The target is a putative Se/S carrier protein-like domain-containing protein from Caloramator, or possibly one domain of it: MEYIIVTFESTNFAIQAESVLKSRNLNIQIIPTPREITLSCGISILTQIENLNEIDELVKLGKIRIKEVYKYVKDEVKTLERLRP

The starting binder is a nanobody of 126 residues: QVQLQESGGGLVQAGGSLRLSCAASERIENFFAMGWFRQGPGKEREFAAAIIPIIDMPYYADSVKGRFTISRDNDKNTVYLQMNSLKPDDTAVYYCAAARRSGYSTVFDESDYDYWGQGTQVTVSS

Folding the sequences together gives this model.
């Protein structure tokens, strides 16, 4: 199962992003930012990797503002890989 | 109605270990989060550890990080708290809790948790 974790510069950006993504019926969850990720606000958005293209589009349109996107894979070894920027 | 049953509490000497169990009456994947809160003598109840089951992602209070490990067994609908290197300050009633959905305080605030166990006493002697 592959997920993305979206981080934010501030809680306000995270809350605004949650609202926009939910209004587009994307299945998302608010989580505490994983401890491995530094210099970001303490909340992040967890969603399926299939939603990445729509998130990229919303950023391009200025509808949401994000800091980084990480790919999270839970297999035998949990991996967290930065995808954006 | 969701039932949470804690077990594994007891008396242990400082430096010892205990494992707490929390058996849920339904699949733990149905919850956004499951966790442990504790209340020491004369103190407010505080967060100890939580797990987001669908991604198996743990979170710990700073006071327990490196000593406690939260884990899950989906087949048994059970969450565990392995407590190592116990200190007298770890003496508390430990409560299992579960949240149906994510809140803005995410996993750390007890107000986001919908279901609670009765608690199990852990006593760490000098």
């Amino acid at each position: 199962m592959e997920y993305i974790i979206v981080t934010f510069e501030s809680t306000n950006f995270a809350i605004q992003a949650e609202s926009v993504l939910k209004s587009r019926n994307l299945n998302i969850q608010i989580i505490p930012t994983p401890r491995e990720i530094t210099l970001s606000c303490g909340i992040s958005i967890l969603t399926q990797i299939e939603n990445l293209n729509e998130i990229d589009e919303l950023v391009k349109l200025g509808k949401i503002r994000i800091k980084e996107v990480y790919k999270y894979v839970k297999d035998e070894v949990k991996t967290l890989e930065r995808l954006r920027p | 109605q969701v039932q949470l049953q804690e077990s594994g509490g007891g008396l242990v000497q400082a430096g010892g270990s205990l494992r707490l169990s929390c058996a849920a009456s339904e699949r733990i994947e149905n919850f956004f989060a499951m966790g442990w809160f504790r209340q020491g003598p004369g103190k407010e109840r505080e967060f100890a550890a939580a797990i987001i089951p669908i991604i198996d992602m743990p979170y710990y209070a700073d006071s327990v990080k490196g000593r406690f490990t939260i884990s899950r067994d989906n087949d048994k609908n059970t969450v565990y708290l392995q407590m190592n290197s116990l200190k007298p300050d770890d003496t508390a009633v430990y409560y299992c809790a579960a949240a149906r959905r994510s809140g803005y305080s995410t996993v750390f605030d007890e107000s986001d948790y919908d279901y609670w166990g009765q608690g199990t006493q852990v006593t760490v002697s000098s």

All structures and outcomes described here come from computation, not experiment. Residues are numbered sequentially along each chain, not by an antibody scheme.

The site centers on a target strand running from Q29 through I30 and I31 to P32. It extends to a helix bearing I15 and E18, a largely nonpolar patch of Y3, L46 and Y72, and the loop lysines K74 and K78. The nanobody meets the strand with all three CDR loops, while CDR2 also reaches the patch and the lysines, and CDR3 the helix. Each variant is made from and compared with the template, the best design so far, which at first is the starting nanobody.

The first variant changes F to Q at position 32, in CDR1, and Y to A at position 59, in CDR2. Binder F32 rests against target Q29 and I31, while Y59 lies on target P32 and hydrogen-bonds to its backbone. The calculation disfavors the pair. No reliable pose emerges; the loss of aromatic surface along the strand is a plausible cause, though neither substitution can be singled out.

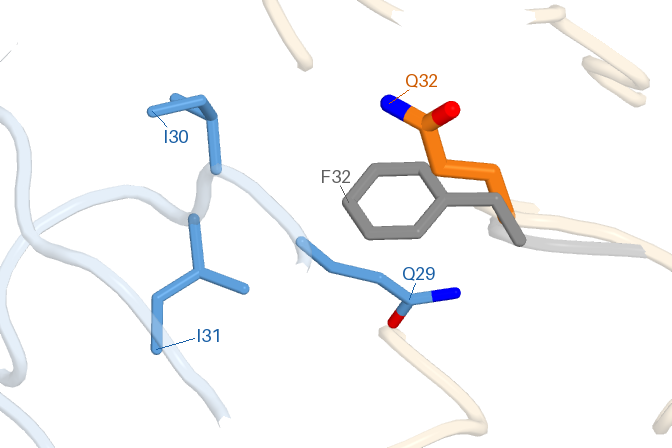
F to Q at position 32 is laid onto the template's pose, with the old side chain gray, the new one orange, and target Q29, I30 and I31 blue. Throughout, dashed lines are the polar contacts of just the one model drawn; some don't hold up in repeat predictions, and the text doesn't count them.

Next come D to P at position 56, in CDR2, and T to N at position 106, in CDR3. Binder D56 contacts target K74 and K78, forming a salt bridge and a backbone hydrogen bond with the latter; T106 only grazes target P32. The predicted effect is strongly negative, and the binder cannot be placed with confidence. Proline has no charge and restricts the backbone, either of which could upset the fit against the lysines.

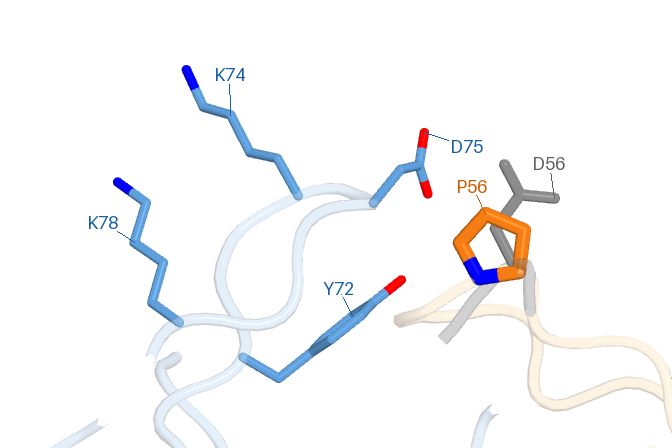
D to P at position 56, with target Y72, K74, D75 and K78.

Another variant pairs F to Y at position 32, beside target Q29 and I31, with T to N at position 106, at the fringe of target P32. It is predicted to be neutral, and the template stands. Binder Y32 gains a backbone hydrogen bond to target Q29 but leaves I31, and N106 finds no lasting partner. Elsewhere, binder I54 reaches target L46, Y60 loses a backbone hydrogen bond to target R35, and Y104 loses its packing against target E18. Gains and losses may cancel. Tolerance of N106 here points to proline as the likelier problem in the preceding variant.

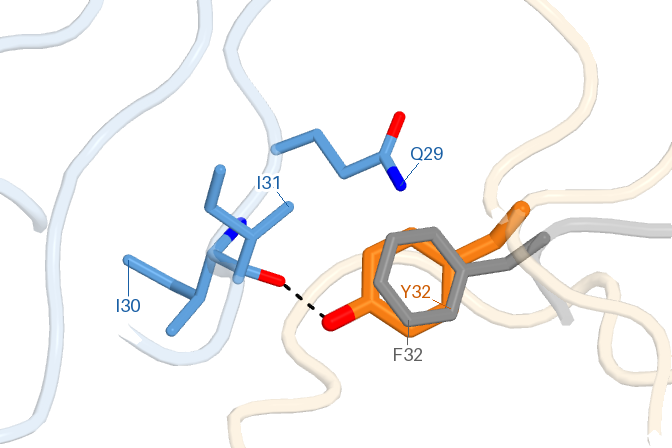
F to Y at position 32, with target Q29, I30 and I31.

Within CDR2, I to F at position 52 is combined with Y to V at position 59. The original residues cover target I31 and P32, respectively. The modelled interaction gets much weaker, leaving no dependable pose. Phenylalanine may crowd the strand, while valine lacks the reach and the hydroxyl of tyrosine.

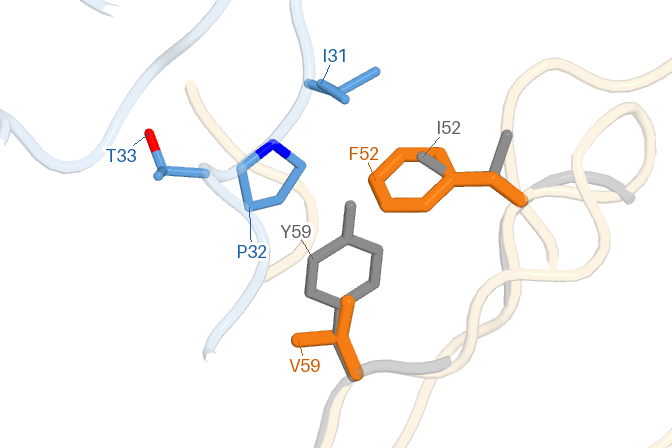
I to F at position 52 and Y to V at position 59, laid onto the template's pose, with target I31, P32 and T33.

A single substitution, P to I at position 53, alters a CDR2 residue that has no persistent contact with the target. It is predicted to be beneficial, and I53 enters the template. The isoleucine makes no steady contact either, so contacts do not explain the gain. Removing proline's constraint may let the loop settle more comfortably.

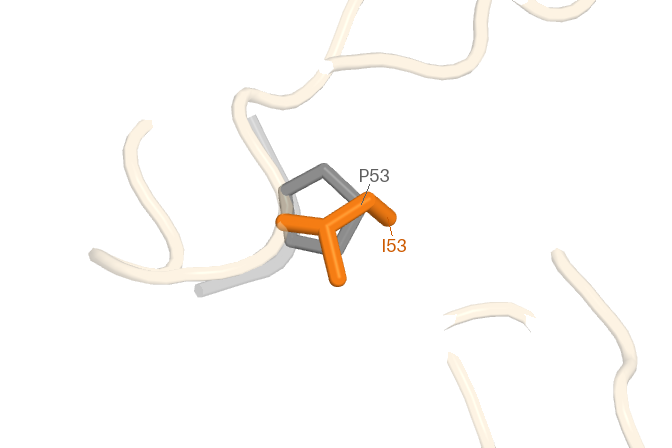
P to I at position 53, with no target residue near enough to draw.

In CDR3, S to N at position 102 accompanies Y to R at position 104. Binder S102 hydrogen-bonds to the backbone of target I30; Y104 lies against target I15, E18 and I30 and hydrogen-bonds to E18. The predicted effect is negative. N102 keeps the bond to the backbone and adds contact with target Q29, whereas R104 forms a salt bridge with E18 but gives up the packing. The charge pair may be poor compensation for a ring covering nonpolar surface.

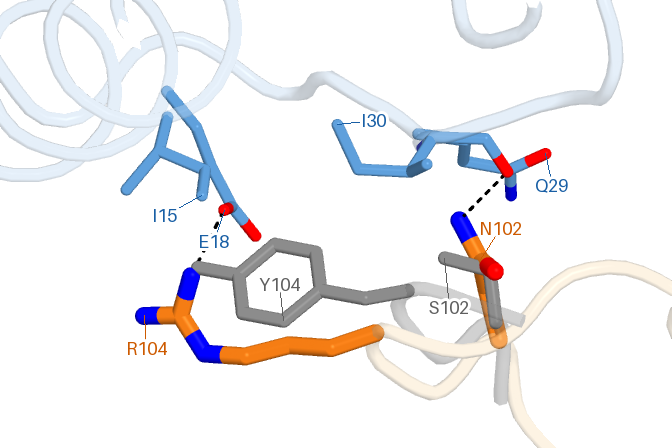
S to N at position 102 and Y to R at position 104, with target I15, E18, Q29 and I30.

Y to L at position 59 and S to Y at position 102 replace residues that hydrogen-bond to the target backbone, at P32 and I30 respectively. This variant is strongly disfavored by the calculation, and its placement is uncertain. Leucine's side chain cannot hydrogen-bond, and tyrosine is probably too long to stand in for serine, so both links to the strand may be lost.

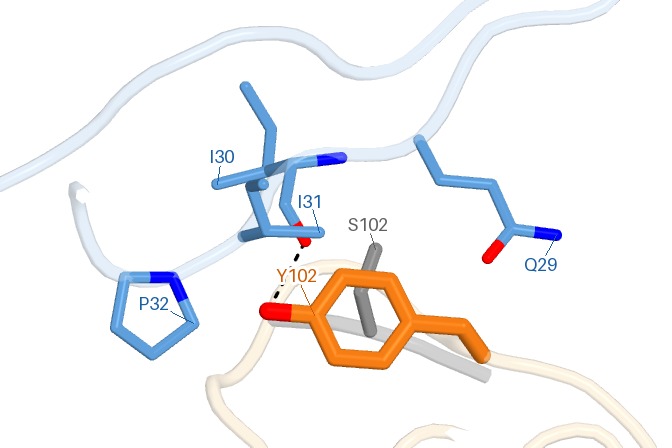
S to Y at position 102, with target Q29, I30, I31 and P32.

I to F at position 52 returns, now with T to Y at position 106. In the current template, I52 touches target I31 and T106 rests on target P32. The combination is predicted to be highly deleterious and yields no trustworthy pose. Both substitutions add bulk beside the strand, where room may be limited.

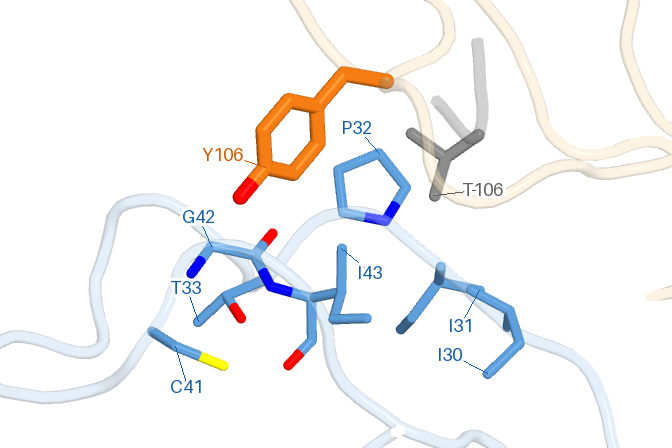
T to Y at position 106, with target I30 to T33 and C41 to I43.

The following variant makes I to T at position 52, against target I31, and D to N at position 56, against target K74 and K78. The modelled interaction becomes far weaker, with no well-defined arrangement of the partners. Neither substitution adds appreciable bulk, which suggests that the loss of nonpolar surface, negative charge or both is responsible.

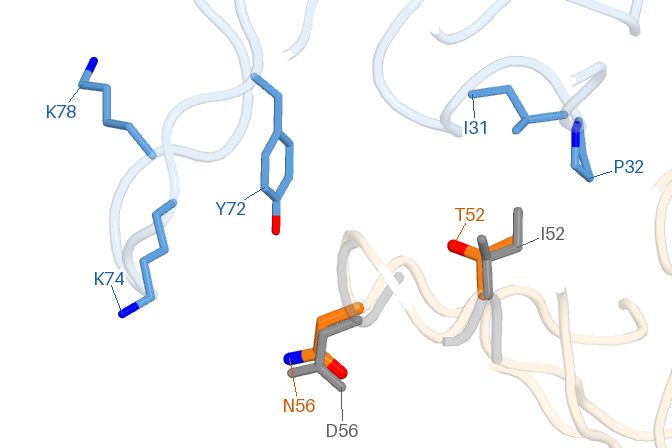
I to T at position 52 and D to N at position 56, with target I31, P32, Y72, K74 and K78.

Y to F at position 59 and F to L at position 108, in CDR3, alter two rings that rest on target P32. The predicted interaction is essentially unchanged, and neither is adopted. Both new residues still touch P32, and F59 trades the hydrogen bond for contact with target P34. Binder T106 also reaches target I43, while D56 loses its backbone hydrogen bond to target K78. The hydroxyl at position 59 thus appears dispensable in this setting.

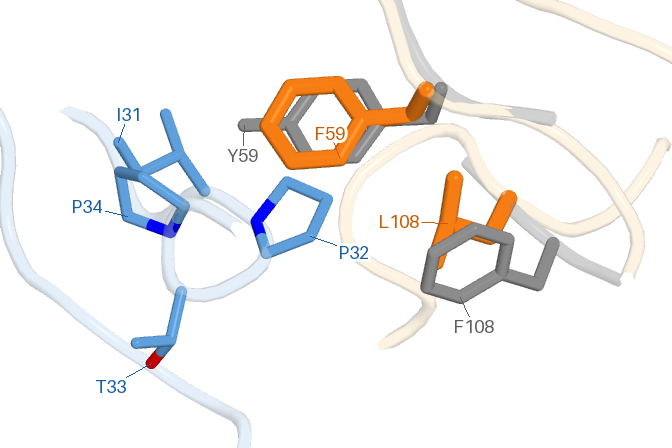
Y to F at position 59 and F to L at position 108, with target I31, P32, T33 and P34.

I to L at position 54, in CDR2, comes with T to G at position 106. Binder I54 makes a backbone hydrogen bond to target K74, and T106 contacts target P32. The calculation favors this variant, and both substitutions join the template. L54 retains the bond and now leans against target Y3, while G106 only brushes P32. Leucine's branching may suit the nonpolar patch better, although glycine's flexibility could also contribute.

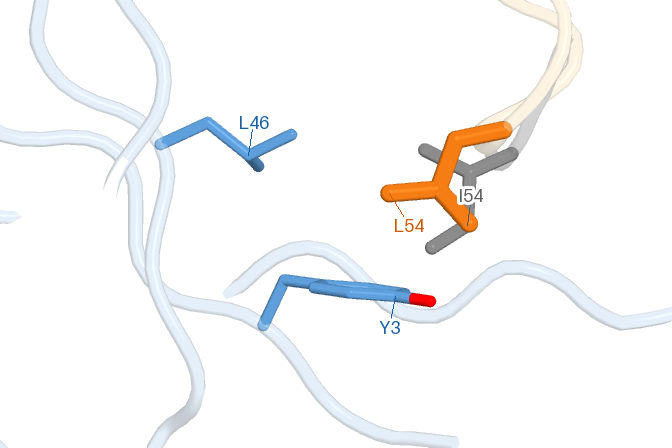
I to L at position 54, with target Y3 and L46.

Two CDR3 substitutions follow, A to L at position 99 and S to D at position 102. A99 has no stable target contact, and S102 bonds to the backbone of target I30. The modelled interaction gets stronger, so both are carried forward. L99 still lacks a partner, but D102 keeps the bond and fits against target Q29 and I30. Binder I52 also renews contact with target I31, and Y104 reaches target I43. A closer seating along the strand may explain the gain, which could stem from either substitution.

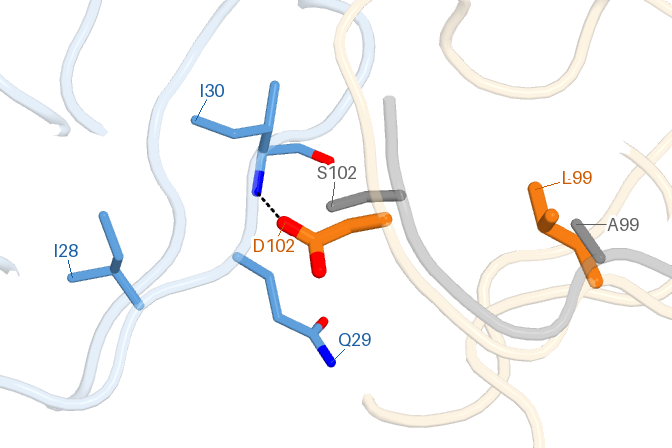
A to L at position 99 and S to D at position 102, with target I28, Q29 and I30.

This template then receives L to F at position 54 and D to N at position 102, where the existing residues touch target Y3 and target Q29 and I30, respectively. The predicted effect is markedly negative. F54 leaves Y3 for target Q29 and L46, with a backbone hydrogen bond to K74; N102 hydrogen-bonds to target Q29 and the I30 backbone but loses the packing. Binder F32 also parts from target I31, and Y104 from target I15 and I43. Such scattered losses suggest that the binder has shifted, perhaps to accommodate the ring.

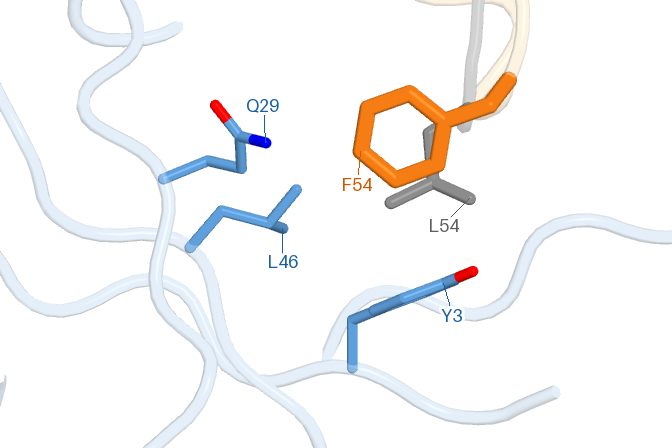
L to F at position 54, with target Y3, Q29 and L46.

D to W at position 56, the partner of the target lysines, is joined by Y to F at position 59, over target P32. The calculation heavily disfavors the pair and gives no convincing pose. Since F59 is tolerated in an earlier variant, the likelier cause is a large neutral ring replacing the salt-bridging aspartate.

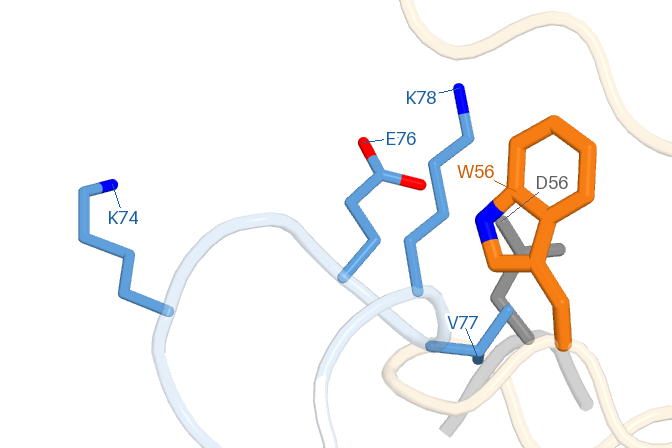
D to W at position 56, with target K74, E76, V77 and K78.

I to T at position 52 is next paired with Y to F at position 104. I52 contacts target I31, while Y104 sits among target I15, E18, I30 and I43 and hydrogen-bonds to E18. The modelled interaction weakens greatly, and its geometry is unresolved. Threonine offers less nonpolar surface and phenylalanine lacks the hydroxyl; either loss could matter.

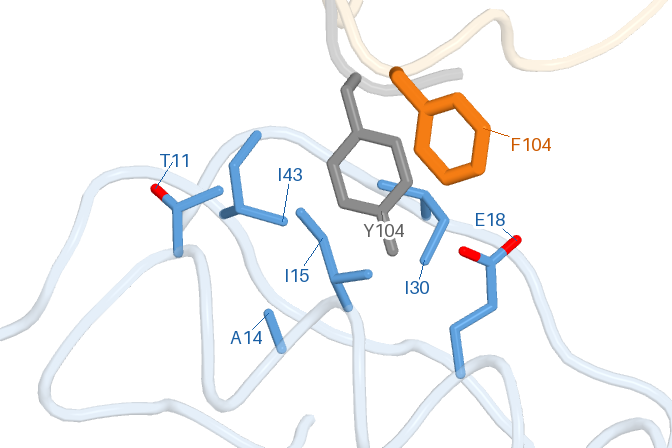
Y to F at position 104, laid onto the template's pose, with target T11, A14, I15, E18, I30 and I43.

L to Y at position 54 changes only the leucine that meets target Y3. It is predicted to be severely deleterious. No secure pose is available to show why, but a rigid ring with a polar tip may not fit where leucine does.

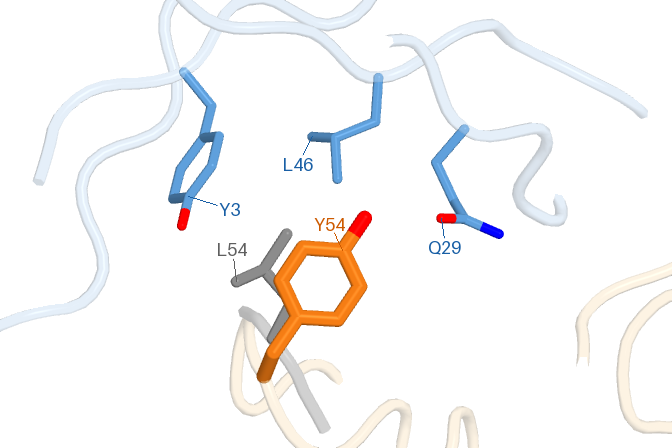
L to Y at position 54, with target Y3, Q29 and L46.

F to T at position 108, also made alone, replaces a ring lying on target P32. The predicted effect is large and negative. T108 makes no sustained contact, and binder Y104 loses target I43, although framework D62 gains a salt bridge with target R35. Given the earlier tolerance of leucine, this position seems to need nonpolar reach more than aromaticity.

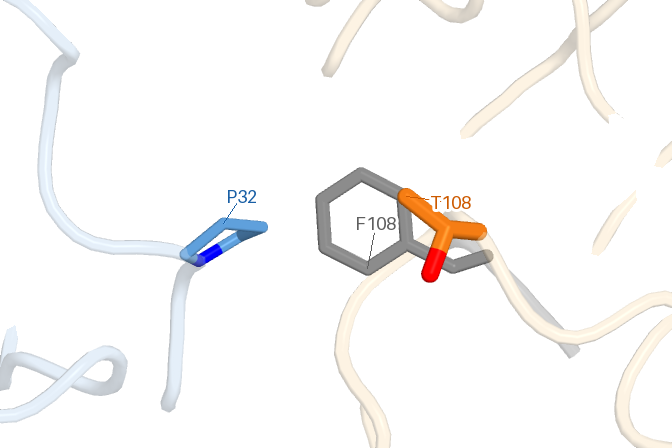
F to T at position 108, with target P32.

L to W at position 54 again varies the contact with target Y3. The variant is strongly disfavored by the calculation, and no reliable complex is modelled. Together with the phenylalanine and tyrosine variants, it suggests that this spot accommodates aromatic bulk poorly.

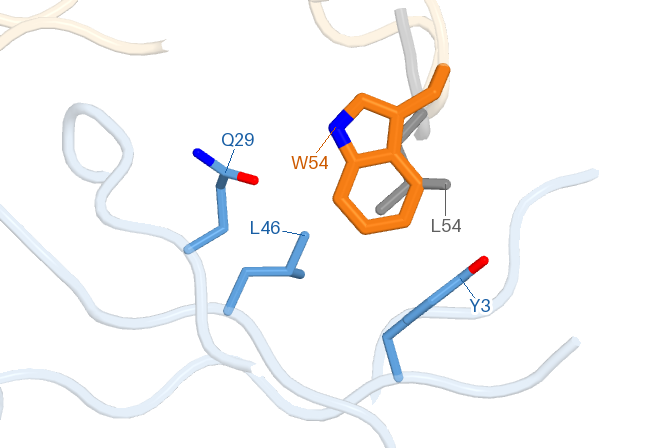
L to W at position 54, with target Y3, Q29 and L46.

The best design carries P to I at position 53, I to L at position 54, A to L at position 99, S to D at position 102 and T to G at position 106. Its modelled interface is confident, and the calculation favors it by a wide margin over the starting nanobody.

Its sequence is: QVQLQESGGGLVQAGGSLRLSCAASERIENFFAMGWFRQGPGKEREFAAAIIILIDMPYYADSVKGRFTISRDNDKNTVYLQMNSLKPDDTAVYYCAALRRDGYSGVFDESDYDYWGQGTQVTVSS

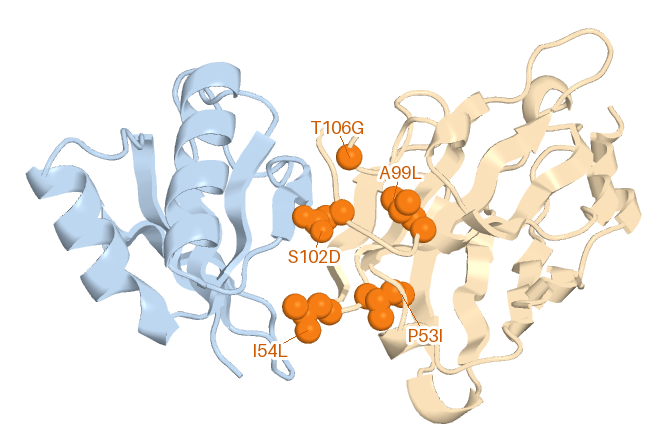
The whole final complex, with the target pale blue, the binder pale orange, and side chains that differ from the start as orange spheres.

Against this target, the predictions favor a binder that covers the central strand with closely fitted nonpolar side chains and hydrogen-bonds to its backbone. Binder F32 and I52 cover target I31, while Y59, V107 and F108 gather around target P32. Tyrosine at position 32, phenylalanine at 59 and leucine at 108 are tolerated in particular pairings, without gain. Position 102 appears to suit a short hydrogen-bonding residue, aspartate in the best design, facing target I30.

Around the strand, the favored arrangement has binder L54 and I55 against target Y3, M57 against target P34 and Y72, an acidic D56 beside the target lysines, and Y104 combining nonpolar packing with a hydrogen bond to target E18. Isoleucine is preferred to proline at position 53 despite making no steady contact, whereas the separate contributions of L99 and G106 are unknown.

The predictions argue most directly against aromatic residues at position 54 and a small polar residue such as threonine at 108. With less certainty, because the evidence comes from paired substitutions, they also discourage making I52 larger or more polar, removing the charge of D56, removing the ring at position 59, placing a bulky ring at 102 or 106, and replacing Y104.